# Fitting an antibody to a CHCC-type zinc finger

How does an antibody grip a surface where oily side chains, acidic groups and exposed backbone lie side by side? Covering nonpolar atoms is generally favorable, but a polar group stripped of water needs a new partner. That is the problem posed by the strands and loops of this site on a zinc finger CHCC-type domain-containing protein from Alphaproteobacteria.

Target: MADNIVPHFHNDAGVPVIEIGSHEFMCVGANPPFDHPHVFLDLGNDNEIICPYCSTLYRYAPDLAAGEARPPECVLKDVA

Starting antibody Fv: VH: QLQLQESGPGLVKPSETLTLTCTVSGGSISSSDVDWVWIRQPPGKGLEWIGHISYSGRTDYNPSLKSRVTVSVDTSKNQFSLKLNSVAATDTALYYCARHSHSRYVSGLDIWGQGTLVTVSS VL: QSALTQPASVSGSPGQSITISCTGTSSDFRSDHDISWYQQHPGKAPELMIYKASKRPSGVSDRFSGSKSGNTASLTISGLQAEDEADYYCSSIGLGAIEVFGGGTKLTVL

Every complex here is a computed model, and every binding outcome is a prediction drawn from it, not a measurement. Residues are numbered sequentially along each chain. Each candidate is made from, and compared with, the best design so far, called the parent.

## 1. Heavy-chain D35T and light-chain A97P

Q: What follows from pairing D35T in CDR-H1 with A97P in CDR-L3?

A: Predicted binding is essentially unchanged, so the parent stays. Threonine still rests against target P37 and Y53 but loses aspartate's hydrogen bond to Y53, while proline adds contact with target P52. Light-chain R30 loses its hydrogen bonds and heavy-chain R58 gains one, so gains and losses may cancel.

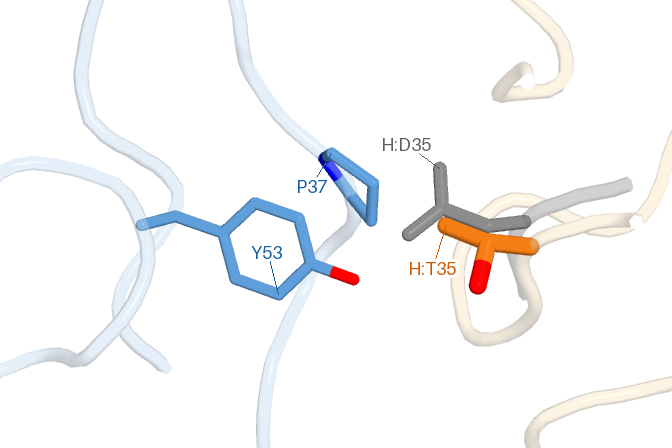
Heavy-chain D35T is shown with the old side chain gray, the new one orange, and target P37 and Y53 blue. These views use one predicted model apiece and draw its polar contacts as dashes; the description keeps to bonds found in a majority of the models.

## 2. Light-chain R30S

Q: What does shortening a CDR-L1 side chain through R30S do?

A: It reduces predicted binding and is set aside. Arginine hydrogen-bonds to target S55 and the P52 backbone, whereas serine makes no lasting contact. Candidate 1 loses those bonds harmlessly, so the cause may instead be lost bulk, or light-chain H33 losing its bond to the target D42 backbone.

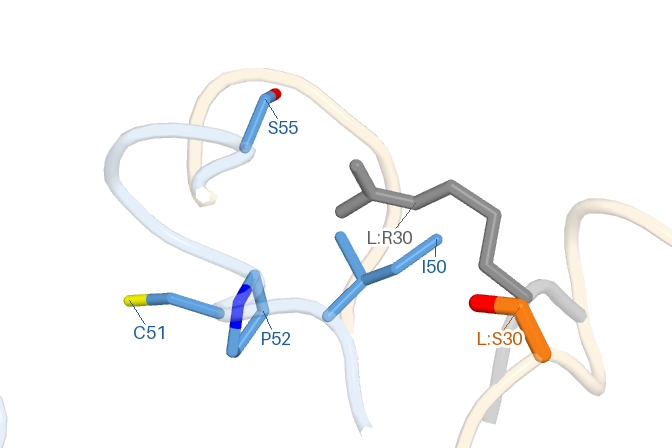
Light-chain R30S appears beside target I50, C51, P52 and S55.

## 3. Light-chain D34F

Q: How does D34F, an acid-to-aromatic substitution in CDR-L1, fare?

A: Predicted binding is improved, and this becomes the parent. Aspartate only grazes target P52, while phenylalanine lies against L41, I49 and P52, a nonpolar patch that plausibly prefers a ring to a charge. Light-chain H33 also gains a hydrogen bond to the target F40 backbone, and light-chain K52 a salt bridge with target D42, although light-chain R30 loses its bonds.

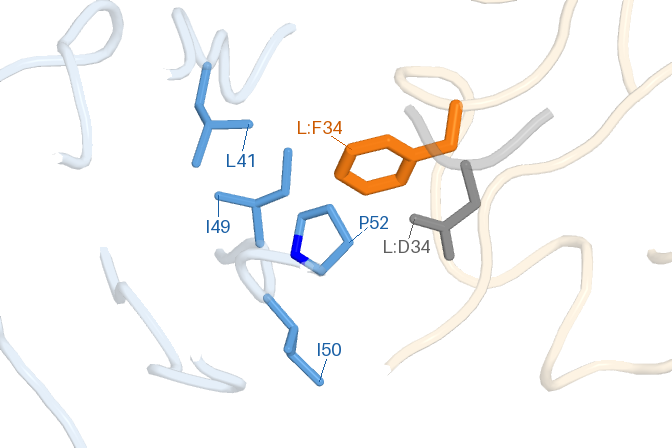
Light-chain D34F is drawn with target L41, I49, I50 and P52.

## 4. Heavy-chain S32Y

Q: What about a ring in CDR-H1, through S32Y?

A: Predicted binding stays about level, and serine is retained. Both residues lean on target H38 and bond to it backbone to backbone, an interaction that needs no particular side chain.

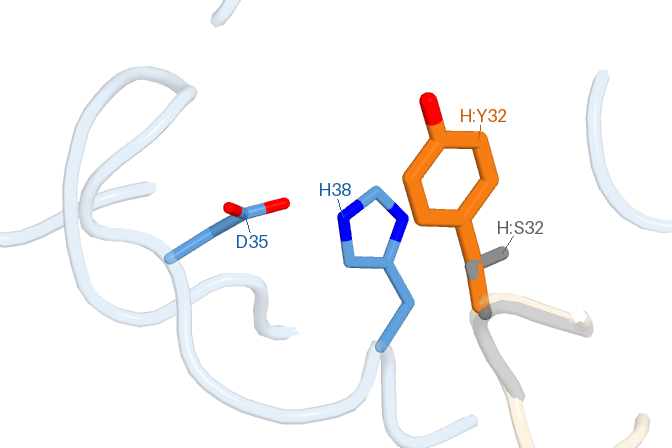
Heavy-chain S32Y appears with target D35 and H38.

## 5. Heavy-chain S103P and R104Q

Q: How does CDR-H3 respond to S103P with R104Q?

A: Predicted binding is sharply reduced, and both are dropped. In the parent, serine skims target F40, while arginine lies against F40 and forms a salt bridge with target E24. The candidate cannot be placed reliably. Glutamine removes the charge and proline may distort the loop, so either could be responsible.

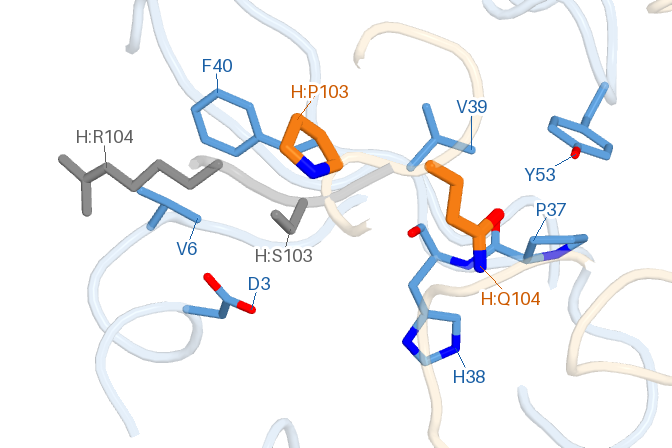
Heavy-chain S103P and R104Q are overlaid on the parent's pose, with target residues including H38, V39 and F40.

## 6. Heavy-chain S103Y and light-chain F34W

Q: What if S103Y in CDR-H3 accompanies F34W in CDR-L1?

A: The pair leaves predicted binding roughly unchanged and is not kept. Tyrosine, like serine, hardly reaches target F40. Tryptophan holds target L41 and P52 and trades I49 for V39, suggesting that this patch accepts either aromatic side chain.

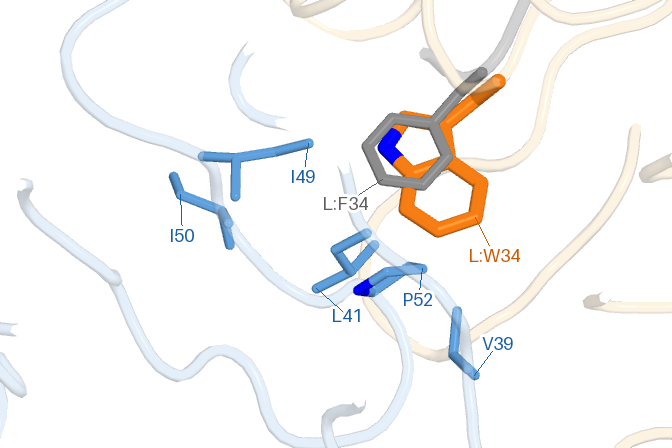
Light-chain F34W is shown with target V39, L41, I49, I50 and P52.

## 7. Heavy-chain D33S

Q: Does removing a CDR-H1 charge with D33S matter?

A: Predicted binding is much the same, so the parent stands. Aspartate sits near the like charge of target D3, while serine only brushes D3 and H38. Any repulsion relieved seems minor.

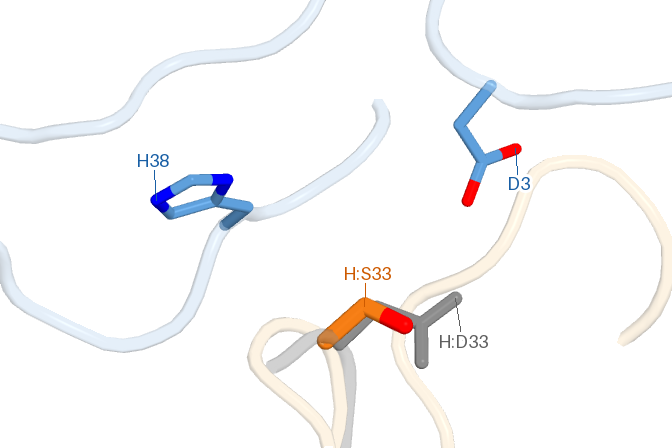
Heavy-chain D33S appears beside target D3 and H38.

## 8. Heavy-chain Y105I

Q: What happens when Y105I exchanges a CDR-H3 ring for a branched chain?

A: There is little change in predicted binding, and tyrosine stays. Isoleucine largely gives up the ring's contact with target A2, which suggests that this contact contributes little.

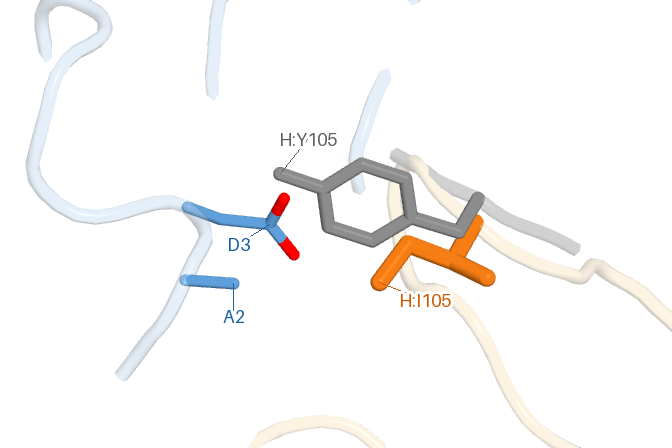
Heavy-chain Y105I is drawn with target A2 and D3.

## 9. Heavy-chain S32Q

Q: How does a flexible amide, S32Q, do in CDR-H1?

A: Predicted binding is effectively unchanged, as is the parent. Glutamine preserves serine's packing and backbone bond with target H38. With serine, tyrosine and glutamine behaving alike, the backbone probably does the work.

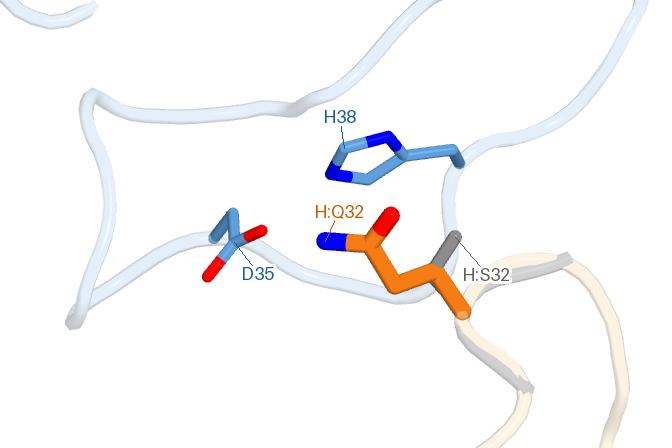
Heavy-chain S32Q is shown with target D35 and H38.

## 10. Heavy-chain D35A and light-chain G94V

Q: What comes of combining D35A in CDR-H1 with G94V in CDR-L3?

A: Together they improve predicted binding, and both are carried forward. Alanine gives up aspartate's hydrogen bond and most of its contact with target Y53, while valine, like glycine, scarcely meets target P52. Elsewhere, heavy-chain S32 gains a hydrogen bond to target H38, light-chain H33 settles against target F40, and heavy-chain D33 no longer crowds target D3. The benefit may be indirect, and neither substitution can claim it alone.

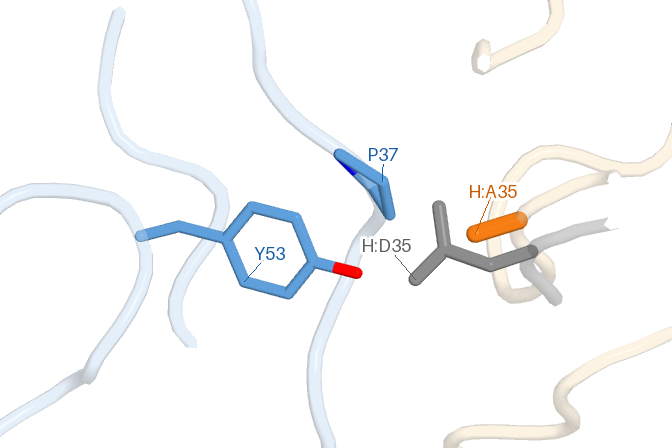
Heavy-chain D35A appears with target P37 and Y53.

## 11. Heavy-chain D33H

Q: What does histidine bring to CDR-H1 through D33H?

A: Predicted binding holds about steady, and aspartate remains. In this parent it rests on target H38, whereas histidine lightly touches D3, M26 and H38. As with serine, the position appears permissive.

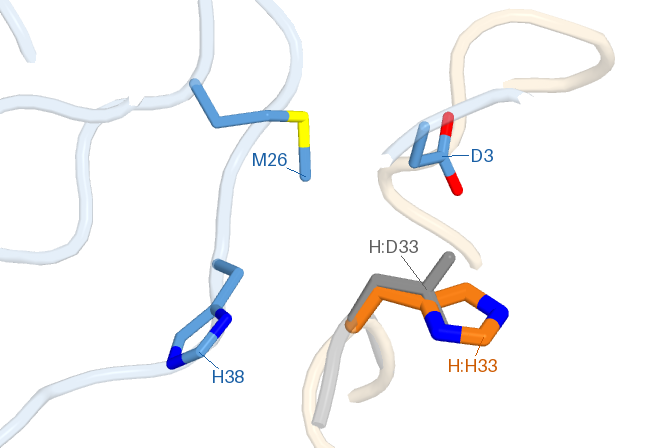
Heavy-chain D33H is drawn with target D3, M26 and H38.

## 12. Heavy-chain S103Y and light-chain A97Y

Q: How do two tyrosines fare, S103Y in CDR-H3 and A97Y in CDR-L3?

A: They greatly reduce predicted binding and are discarded. No dependable bound arrangement emerges. In the parent, serine grazes target F40, while alanine fits against target Y53 and bonds backbone to backbone with P52. Since S103Y is tolerated in candidate 6, crowding by A97Y is the likelier cause, though it is not tested alone.

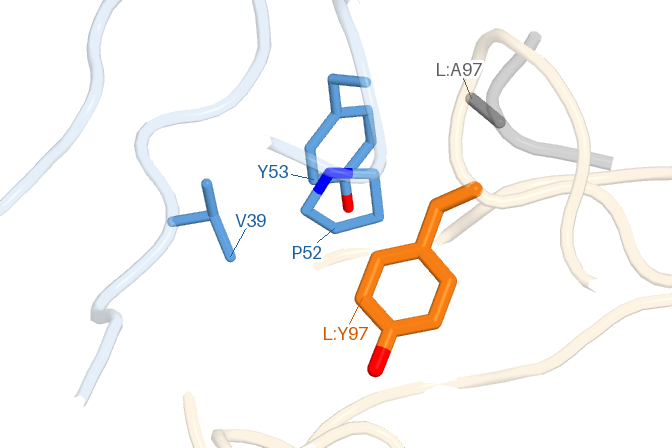
Light-chain A97Y is shown with target V39, P52 and Y53.

## 13. Light-chain R30Y

Q: What does tyrosine do in CDR-L1, as R30Y?

A: Predicted binding is improved, making this the parent. Arginine by now hardly reaches target I50. Tyrosine lies against it and hydrogen-bonds to its backbone, and light-chain L95 also gains contact with it. A large ring with a polar tip plausibly suits both parts of that target residue, offering reach that serine lacks.

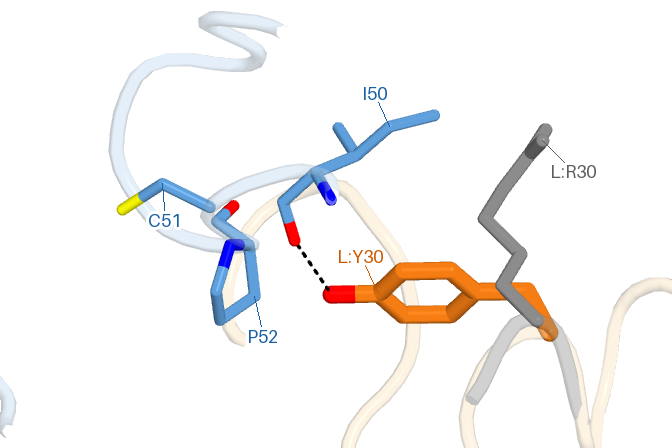
Light-chain R30Y appears beside target I50, C51 and P52.

## 14. Light-chain F34P

Q: What is the effect of proline in CDR-L1, through F34P?

A: Predicted binding is severely reduced, so phenylalanine stays. Its ring covers target L41 and P52, whereas the proline candidate has no trustworthy placement. Proline probably sacrifices that packing and may also bend the backbone.

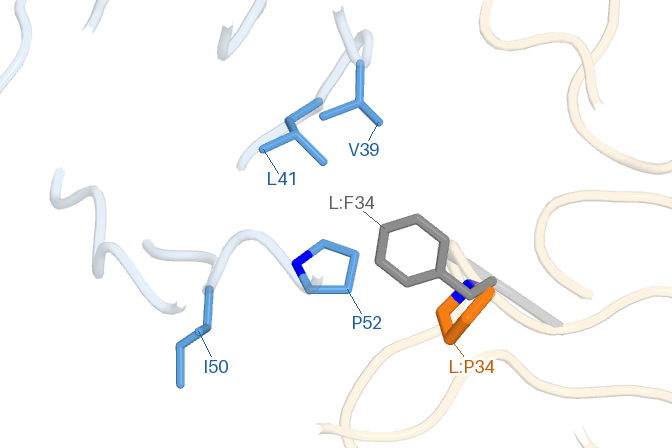
Light-chain F34P is overlaid on the parent's pose with target V39, L41, I50 and P52.

## 15. Heavy-chain R58W and H102Y

Q: What follows from R58W in CDR-H2 with H102Y in CDR-H3?

A: Predicted binding is nearly unchanged, and neither is kept. Tryptophan retains contact with target H36, P37 and Y53 and adds target D35, but loses arginine's bond to the Y53 backbone. Tyrosine preserves histidine's contacts with target V39, F40 and Y53 and adds P37. Heavy-chain Y55 releases target D35, so the new packing may merely offset the losses.

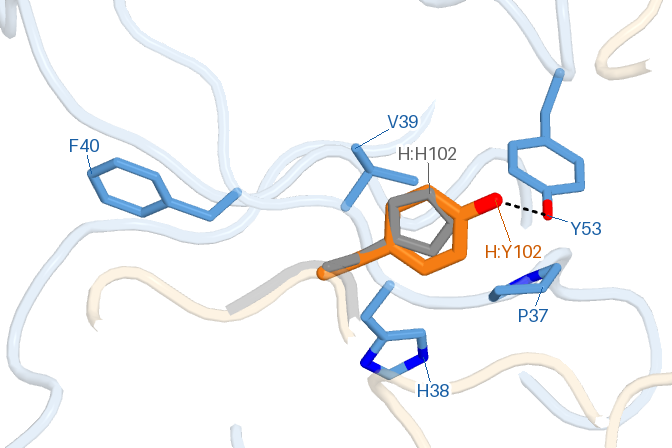
Heavy-chain H102Y is drawn with target P37, H38, V39, F40 and Y53.

## 16. Heavy-chain S56D and light-chain A97G

Q: How does S56D in CDR-H2 fare alongside A97G in CDR-L3?

A: The result is strongly reduced predicted binding, and the parent stands. Serine's hydrogen bond to the target D35 backbone gives way to an acid facing an acid. Glycine keeps the backbone bond with target P52 but loses alanine's contact with Y53. Heavy-chain Y55 and light-chain L95 also lose their contacts. Repulsion and lost packing are both plausible, and the pair cannot separate them.

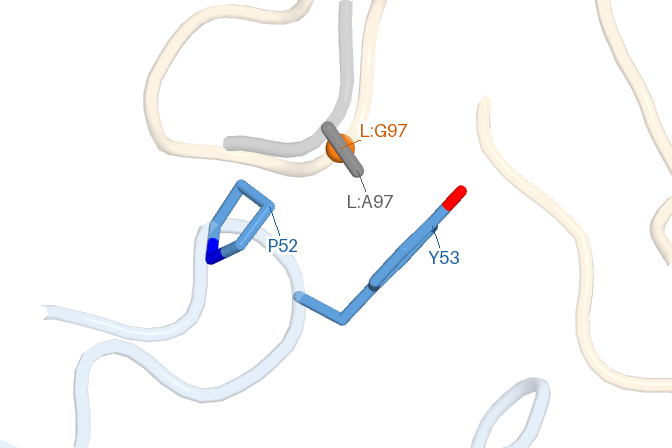
Light-chain A97G appears with target P52 and Y53.

## 17. Heavy-chain S54M

Q: What does lengthening a CDR-H2 side chain with S54M do?

A: Predicted binding is reduced by a wide margin, so serine is retained. Methionine keeps contact with target P37 and adds Y53, but heavy-chain S32 loses a hydrogen bond to target H38 and heavy-chain Y55 stops packing against target D35. The extra bulk may wedge neighboring contacts apart.

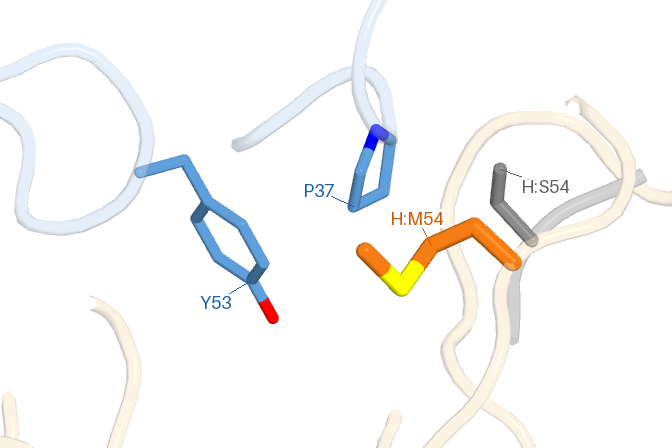
Heavy-chain S54M is shown with target P37 and Y53.

## 18. Heavy-chain V34I

Q: Does one more carbon in CDR-H1, through V34I, make a difference?

A: Predicted binding is about unchanged, and valine stays. Both residues make only glancing contact with target P37, so the added carbon probably has little to act on.

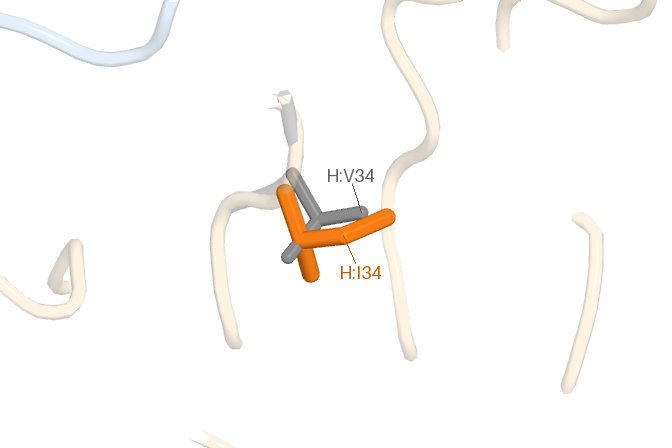
Heavy-chain V34I is shown with no target residue near enough to draw.

## What this target wants

Candidate 13 is the best design, with predicted binding greatly improved over the start. It carries heavy-chain D35A and light-chain R30Y, D34F and G94V.

Final design: VH: QLQLQESGPGLVKPSETLTLTCTVSGGSISSSDVAWVWIRQPPGKGLEWIGHISYSGRTDYNPSLKSRVTVSVDTSKNQFSLKLNSVAATDTALYYCARHSHSRYVSGLDIWGQGTLVTVSS VL: QSALTQPASVSGSPGQSITISCTGTSSDFYSDHFISWYQQHPGKAPELMIYKASKRPSGVSDRFSGSKSGNTASLTISGLQAEDEADYYCSSIVLGAIEVFGGGTKLTVL

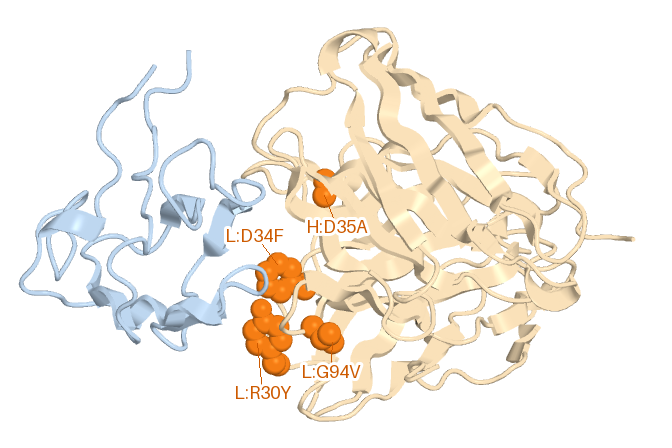
The whole final complex shows the target in pale blue, the binder in pale orange, and side chains that differ from the start as orange spheres.

The predictions favor aromatic side chains in CDR-L1: phenylalanine or perhaps tryptophan at light-chain 34 over target L41 and P52, and tyrosine at light-chain 30 against target I50. Heavy-chain A35 and light-chain V94 are favored as a pair.

Backbone hydrogen bonds run through the modeled interface, joining heavy-chain S32 to target H38, heavy-chain H102 and light-chain H33 to target F40, and light-chain G96 and A97 to target P52. Heavy-chain R104 and light-chain K52 supply positive charges for target E24 and D42, while neutral, polar heavy-chain Y55 and S56 meet target D35. Heavy-chain positions 32, 33, 34 and 105 tolerate the alternatives tried.

The predictions also favor keeping heavy-chain 54 small, and avoiding proline at light-chain 34 and serine at light-chain 30. Less certainly, because these substitutions come in pairs, they argue against tyrosine or glycine at light-chain 97, an acid at heavy-chain 56, proline at heavy-chain 103 and loss of the charge at heavy-chain 104.